# Nanobody mutations against a Brevibacillus NUDIX protein

The site on this NUDIX domain-containing protein from Brevibacillus poses a mixed chemical problem: hydrophobic side chains lie among charged residues and exposed backbone. A binder has to cover the greasy surface while compensating any polar groups it takes out of water.

Target sequence: MATKMVSTVIVQEDQFLLIREESKECGGLWNIPSGVVQAGEKIMDAAVREASEKTALQVDLIGLAGIYQFVDATGEQVVCNVFTATVSGGSIQIDGTKIIEARWFRLTEIEQLDDDTLCHAHLVRRVFEDIKNNGKNG

Starting nanobody (VHH): EVQLQESGGGLVQAGGSLRLSCAASGSISDFLYMGWYRQAPGKQREVVAVIDFSGSTRYVDSVKGRFTISRDNAKNTVYLQMNSLKPEDTAVYYCNVEDQDGVDDDEWGKGTLVTVSS

The two are predicted to dock like this:
Amino acid sequence: MATKMVSTVIVQEDQFLLIREESKECGGLWNIPSGVVQAGEKIMDAAVREASEKTALQVDLIGLAGIYQFVDATGEQVVCNVFTATVSGGSIQIDGTKIIEARWFRLTEIEQLDDDTLCHAHLVRRVFEDIKNNGKNG
Amino acid sequence: EVQLQESGGGLVQAGGSLRLSCAASGSISDFLYMGWYRQAPGKQREVVAVIDFSGSTRYVDSVKGRFTISRDNAKNTVYLQMNSLKPEDTAVYYCNVEDQDGVDDDEWGKGTLVTVSS
Repeated sequence: MATKMVSTVIVQEDQFLLIREESKECGGLWNIPSGVVQAGEKIMDAAVREASEKTALQVDLIGLAGIYQFVDATGEQVVCNVFTATVSGGSIQIDGTKIIEARWFRLTEIEQLDDDTLCHAHLVRRVFEDIKNNGKNG
Repeated sequence: EVQLQESGGGLVQAGGSLRLSCAASGSISDFLYMGWYRQAPGKQREVVAVIDFSGSTRYVDSVKGRFTISRDNAKNTVYLQMNSLKPEDTAVYYCNVEDQDGVDDDEWGKGTLVTVSS
């Protein structure tokens, strides 16, 4: 069965928050704040929790950017629910060990990043292209 | 546990209208999105219209401007208003809900048949 994940695209003043984290799969690469949905956890609660755990931000989910499927590095099918959100409280705080850096990017800056600097670059590109199109894909 | 029942299909002349209903037997308050899908003979099931938890709607290009998805949370019902119907809209129409708790395993109901005659 597929692993369920969430990602939260946090938006502020036409900018999007990406983080770099130390992990075996994507260490040092830019990613959308993401995590695994815990057993018994509602998907939207997981998105808010992961954003808070990784950035210390409180967020309000404002839309569903999409639901994306891919195969991870171990060969497992992943289903990732990607939300858009705004900041409702808190200030960015990163722990400096698991989360190395958090930075606000304009969409054009994300488009200029090399794919080899992005965790799951195909997914990240699809997500931001879908957000750019305002969910009009039919 | 939420159960969905499609209704409102039928035979209609090209240019006509139908309103499909998707009645839920339980609460739909915790869904990620609700959608209408259709399967024409010999084709794969395709998305027609989606309304998400925020109220945002999306449509396949072939129905934009003609179909409108809406919901009535007090009645636990999702609607598809289908105007200016064309023969290519002929299909069995299904509704589905993606909830936050579920790993729904693609269980589809019987659907409701829409036949548009020329």

All structures and outcomes here are computed predictions, with no binding measurements behind them. Residues are numbered sequentially along each chain, not by an antibody scheme. Mutations are always in the binder, and each mutant is built from and compared with the working design, the best so far.

## Mutant 1

Ser54His, Arg58Trp and Gln100Ser together are a predicted regression from the starting design. Originally, Ser54 and Arg58 in CDR2 hydrogen-bond to the backbone of target Ile62 and Leu64, respectively, and Gln100 in CDR3 to that of target Met44. The mutant cannot be placed reliably, perhaps because all these bonds are disturbed at once.

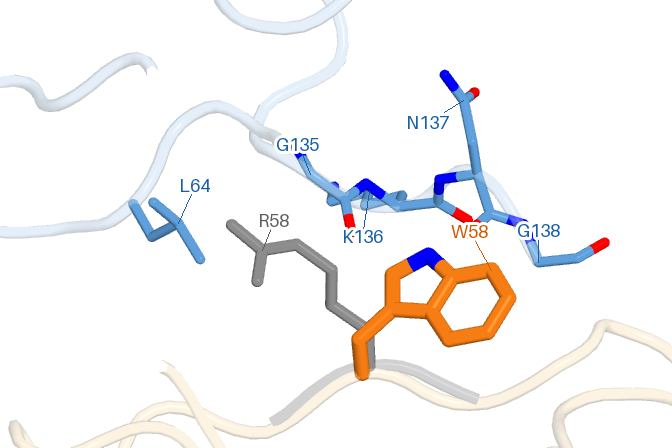
Arg58Trp overlaid on the earlier pose near target Leu64 and Asn137, with the old side chain gray, the new one orange and target residues blue. These views use one predicted model apiece and draw its polar contacts as dashes; a bond that most other predictions lack is treated as absent in the text.

## Mutant 2

Checked in silico, Ser56Asn, Val103Asp and Asp104Val look like an upgrade, and they enter the working design. In CDR2, Ser56 has no steady partner, whereas the longer Asn56 hydrogen-bonds to the backbone of target Ile62. In CDR3, position 103 still only grazes target Lys4, and 104 has no lasting contact. The new bond is a plausible cause, though it is not tested alone.

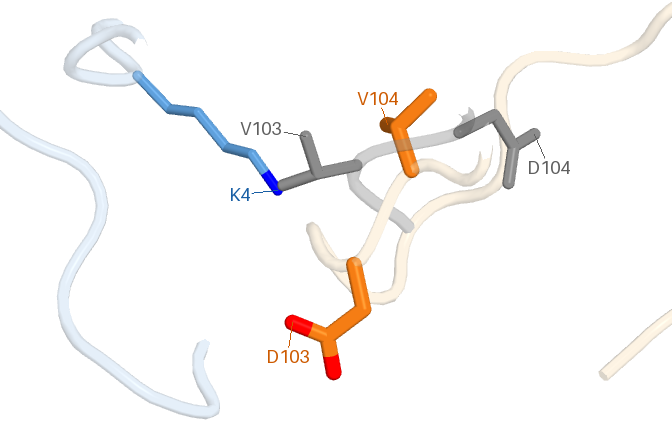
Val103Asp and Asp104Val beside target Lys4.

## Mutant 3

With Asp30Trp, Asp52Lys and Phe53Trp, predicted binding comes out far weaker. Asp30 in CDR1 only brushes target Lys42, but in CDR2 Asp52 bonds to the backbone of target Leu64, and Phe53 lies against a patch including target Met44, Leu61 and Phe83. No dependable pose emerges; the larger side chains may not fit.

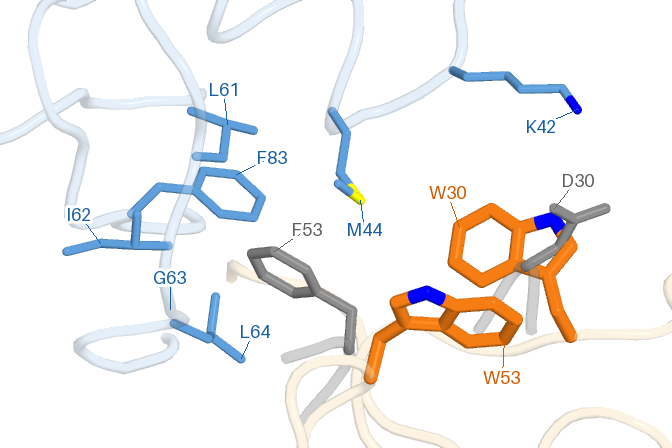
Phe53Trp and Asp30Trp overlaid on the earlier pose, with target Lys42, Met44, Leu61 and Phe83.

## Mutant 4

Engineered into the working design, Tyr33Pro, Gln100Asp and Gly102Phe greatly loosen predicted binding. Beforehand, Tyr33 in CDR1 rests on target Leu64 and Ile67, Gln100 lies along target Lys42 to Met44, and the Gly102 backbone bonds to target Lys4. The mutant has no convincing placement. Losing the tyrosine ring or crowding position 102 could each be responsible.

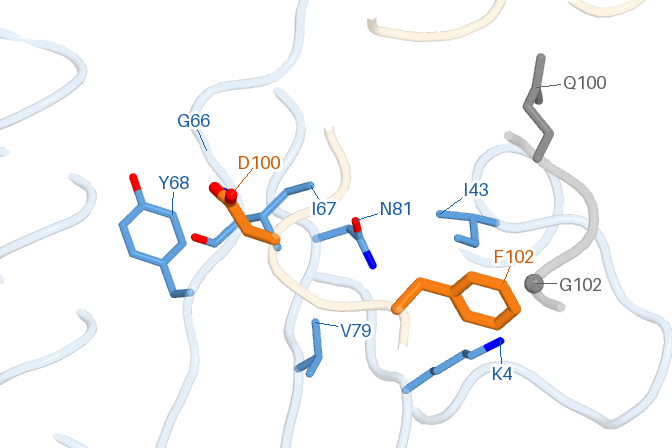
Gly102Phe and Gln100Asp overlaid on the earlier pose, with target Lys4, Ile43 and Ile67.

## Mutant 5

What Gln100Asp and Gly102Ser do to predicted binding is improve it, and both are kept. Asp100 retains the glutamine's contacts and adds hydrogen bonds to the backbone of target Ile43 and Met44. These residues begin a helix, where free NH groups typically welcome a carboxylate. Ser102 keeps the bond to target Lys4 and adds one to the backbone of target Glu41, while the binder's Val104 backbone also reaches that lysine.

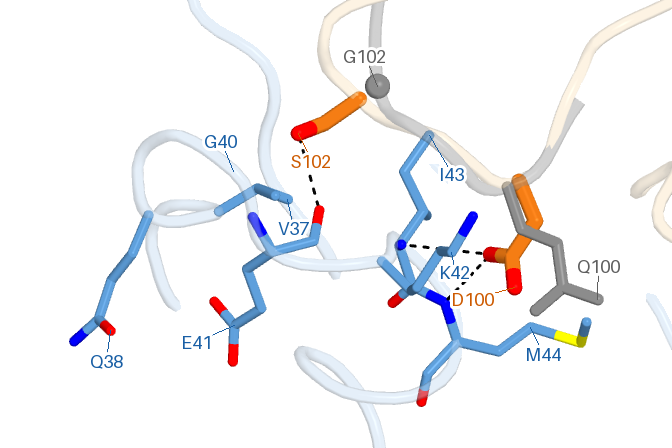
Gln100Asp and Gly102Ser with target Glu41, Lys42, Ile43 and Met44.

## Mutant 6

As for Asp100Gln and Asp103Gly, the binder ends up binding worse in the model. Gln100 keeps its main-chain bond to target Ile43 but loses the aspartate's extra bonds and its contact with target Lys42. Position 103 merely trades a faint contact with target Gly40 for one with Met1, so position 100 is the likelier cause.

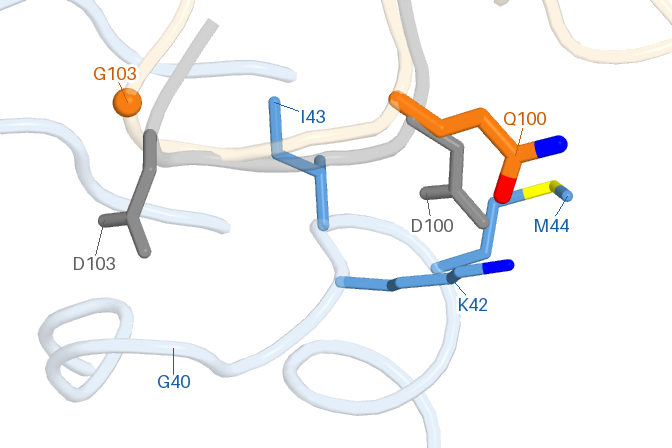
Asp100Gln and Asp103Gly with target Gly40, Lys42, Ile43 and Met44.

## Mutant 7

Tyr33Thr, Ser54Asp and Asp100Lys are a large predicted regression from the working design. The original residues contact target Leu64 and Ile67, the Ile62 backbone and the helix start, respectively. The mutant's position is uncertain, but threonine offers less packing surface, and lysine cannot accept hydrogen bonds as aspartate does.

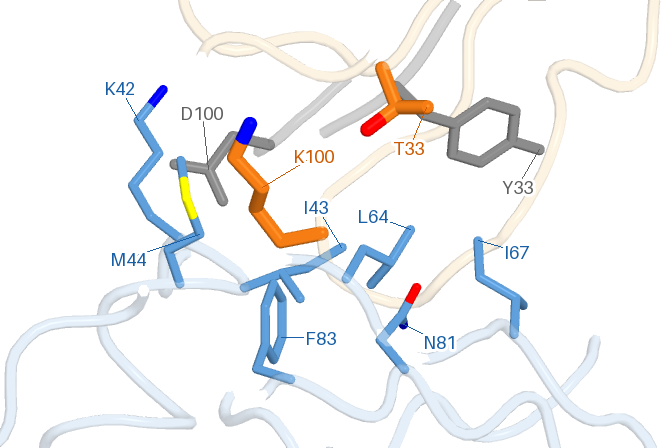
Asp100Lys and Tyr33Thr overlaid on the earlier pose, with target Ile43, Met44, Leu64 and Ile67.

## Mutant 8

In silico, Tyr33Ile with Asp103Ile looks like a severe downgrade, with no trustworthy pose. Asp103 hardly meets target Gy40, so suspicion falls on losing Tyr33 from target Leu64 and Ile67. If so, hydrophobicity alone does not replace the ring.

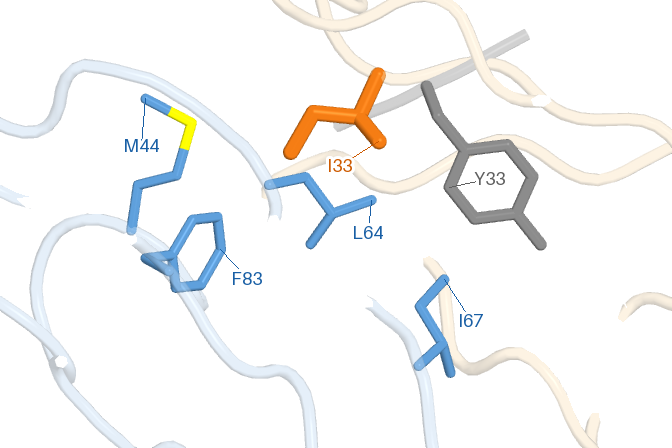
Tyr33Ile with target Met44, Leu64, Ile67 and Phe83.

## Mutant 9

With Arg58Lys and Asp100Gln, computed binding comes out weaker. Lys58 stays against target Asn134, but its hydrogen bond moves from the backbone of target Leu64 to Ala65. Gln100 keeps only its packing against target Met44, and binder Val104 loses its bond to target Lys4. This second setback with Gln100 supports a preference for aspartate.

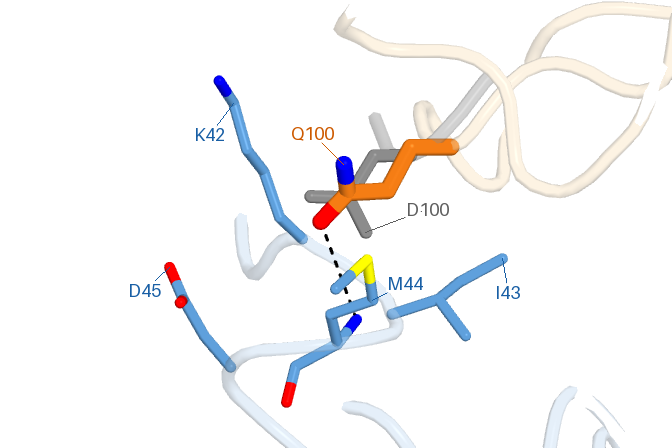
Asp100Gln with target Lys42, Ile43, Met44 and Asp45.

## Mutant 10

Built into the working design, Tyr33Arg and Asp52Ala sharply loosen modelled binding. Both original residues lean on target Leu64, and Asp52 also bonds to its backbone. The mutant finds no reliable pose, possibly because that leucine loses both partners.

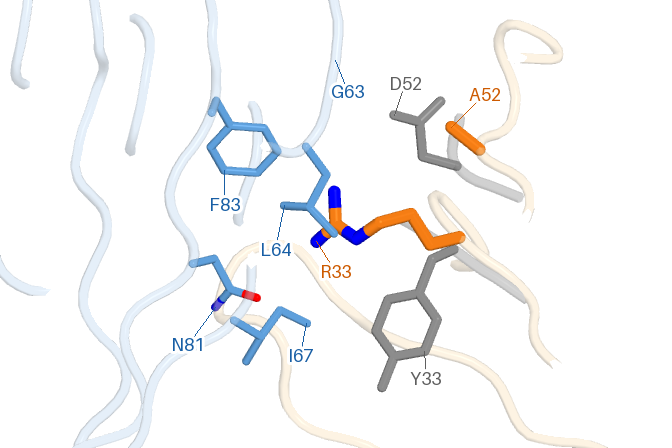
Tyr33Arg and Asp52Ala overlaid on the earlier pose, with target Gly63, Leu64 and Ile67.

## Mutant 11

The predicted effect of Ser54Ala and Arg58Ile is to improve binding, and both are carried forward. Ala54 gives up the bond to the target's Ile62 backbone, and Ile58 replaces arginine's bond to target Leu64 with packing against it. Elsewhere, binder Asp103 gains a bond to the backbone of target Gly40, while binder Phe53 and Val104 let go of target Leu64 and Lys4. Nonpolar contact may be worth more here than the lost hydrogen bonds, which compete with water.

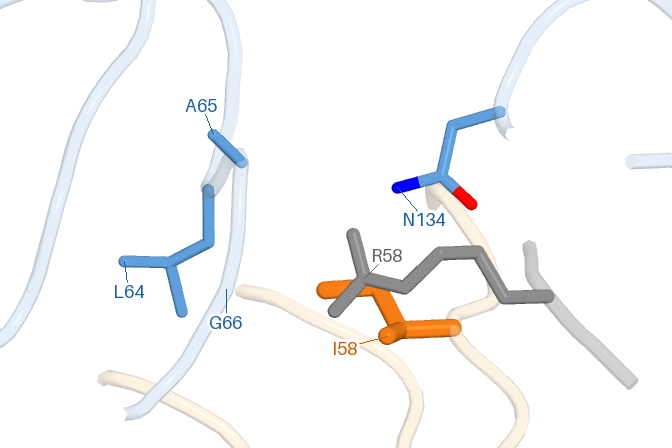
Arg58Ile with target Leu64, Ala65, Gly66 and Asn134.

## Mutant 12

With Tyr33Lys, Ala54Asp and Asp105Glu, the binder is expected to bind far worse. Previously, Tyr33 covers target Leu64 and Ile67, Ala54 skims target Ile62 and Gly63, and Asp105 in CDR3 grazes target Met1. No clear pose remains, and new charges beside the hydrophobic strand residues are a possible reason.

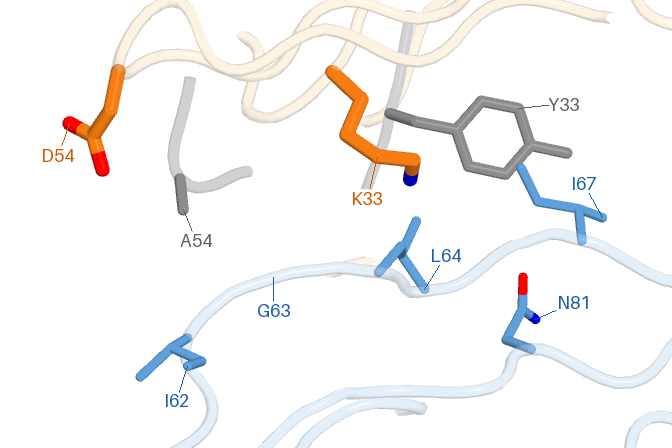
Tyr33Lys and Ala54Asp overlaid on the earlier pose, with target Ile62, Leu64 and Ile67.

## Mutant 13

Met34Val, Asp105Glu and Asp106Pro are a predicted improvement and join the working design. The longer Glu105 settles against target Met1, which aspartate scarcely reaches. Binder Phe53 gains contact with target Ile62, and framework Asp61 forms a salt bridge with target Arg126. Positions 34 (CDR1) and 106 (CDR3) have no steady target contact before or after, so any contribution is presumably through loop shape.

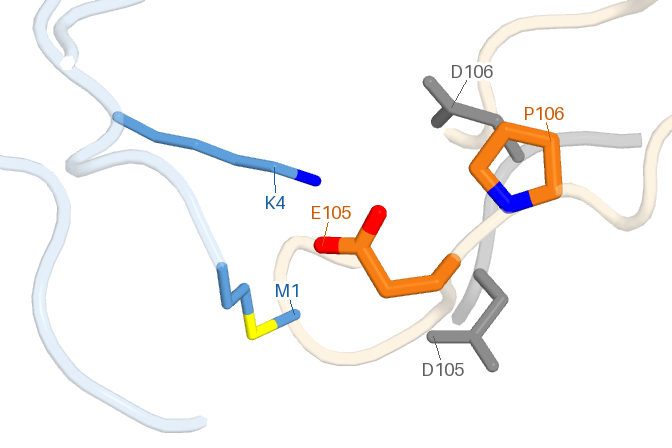
Asp105Glu and Asp106Pro with target Met1 and Lys4.

## Mutant 14

Checked computationally, Val50Trp, Asp52Leu and Asp103Gln look like a major downgrade. Val50 in CDR2 lightly touches target Ile67, while Asp52 and Asp103 bond to the backbone of target Leu64 and Gly40. The mutant cannot be positioned with confidence. Leucine's side chain cannot hydrogen-bond, and tryptophan may crowd the interface.

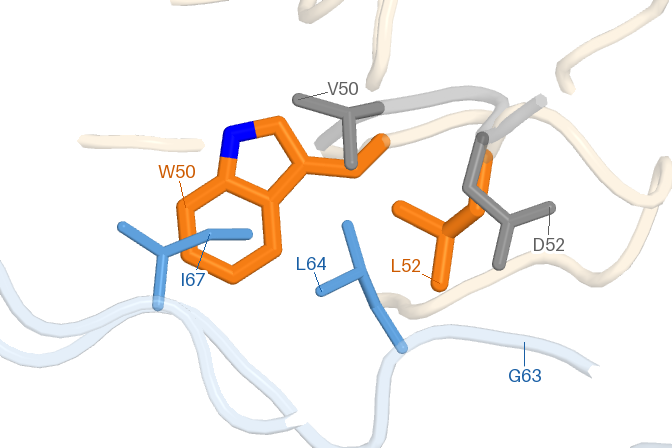
Asp52Leu and Val50Trp with target Gly63, Leu64 and Ile67.

## Mutant 15

With Tyr33Arg, Ser102Gly and Glu105Asp, predicted binding comes out much weaker, and the pose shifts. Arg33 keeps target Leu64 but loses Ile67, Gly102 lacks the bonds to target Lys4 and Glu41, and Asp105 leaves target Met1. Neighbouring packing rearranges, and a new salt bridge from binder Asp100 to target Lys4 apparently fails to compensate.

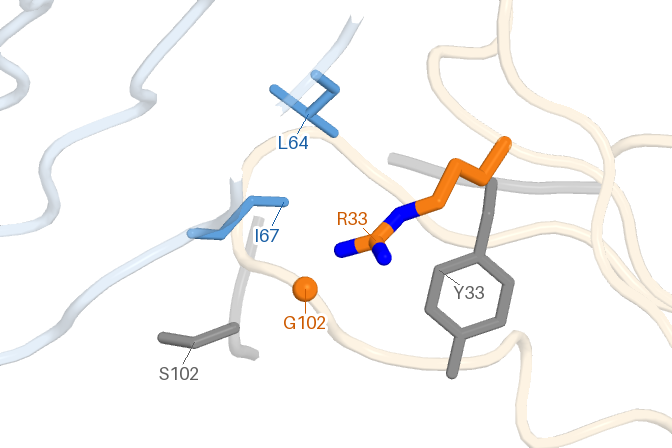
Ser102Gly and Tyr33Arg near target Leu64 and Ile67, with the old binder overlaid on the new pose.

## Mutant 16

Introduced together, Phe31Tyr, Glu98Val and Asp99Ser roughly preserve predicted binding and are not adopted. Position 31 in CDR1 still has no steady partner, and 99 in CDR3 still brushes target Ile43. Val98 loses the salt bridge to target Lys4, and binder Asp61 and Glu105 part from target Arg126 and Met1. The contacts do not explain why these losses cost so little.

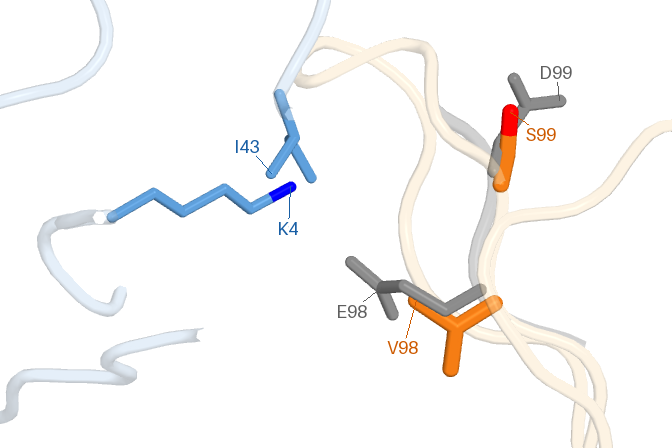
Glu98Val and Asp99Ser with target Lys4 and Ile43.

## Mutant 17

What Tyr33Gln and Glu105Phe do to predicted binding is reduce it. Gln33 reaches target Leu64 but not Ile67, and Phe105 loses target Met1. Binder Ile58 and Asp61 also leave target Leu64 and Arg126, while binder Ile58 and Lys64 pick up target Asn134 and Asn137. Poorer coverage of the hydrophobic surface may account for the decline.

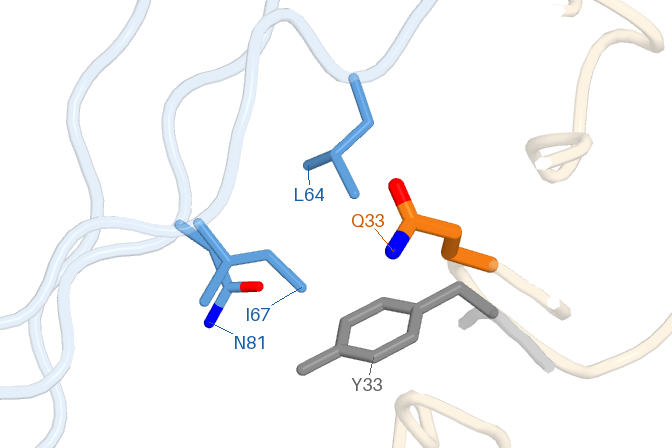
Tyr33Gln with target Leu64, Ile67 and Asn81.

## What the predictions favor

The best design is mutant 13, predicted to bind far better than the start and with a confidently modelled interface. It carries Met34Val, Ser54Ala, Ser56Asn, Arg58Ile, Gln100Asp, Gly102Ser, Val103Asp, Asp104Val, Asp105Glu and Asp106Pro.

Final sequence: EVQLQESGGGLVQAGGSLRLSCAASGSISDFLYVGWYRQAPGKQREVVAVIDFAGNTIYVDSVKGRFTISRDNAKNTVYLQMNSLKPEDTAVYYCNVEDDDSDVEPEWGKGTLVTVSS

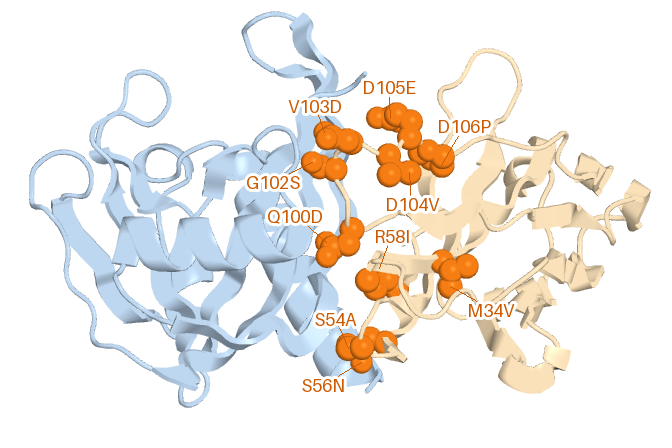
The final complex, with the target pale blue, the binder pale orange and side chains that differ from the start as orange spheres.

The predictions favor an aromatic and aliphatic core. Binder Leu32 and Phe53 cover the patch around target Met44 and Phe83, Tyr33 spans target Leu64 and Ile67, and Ile58 adds packing against the same leucine. Every mutant replacing Tyr33 fares worse, although none changes it alone.

Around this core, they favor short polar side chains that bond to the target's backbone: Asp52 to Leu64, Asn56 to Ile62, Ser102 to Glu41, Asp103 to Gly40 and, best supported, Asp100 to the helix start at Ile43 and Met44. The salt bridges from binder Asp61 and Glu98, and the packing of Glu105, appear more dispensable.

The predictions argue against replacing binder Tyr33 or Asp52, or putting glutamine or lysine at 100. Extra bulk at 50, 53 or 102 in the form of large aromatics, and aspartate at 54, also look risky, though each is seen only alongside other mutations.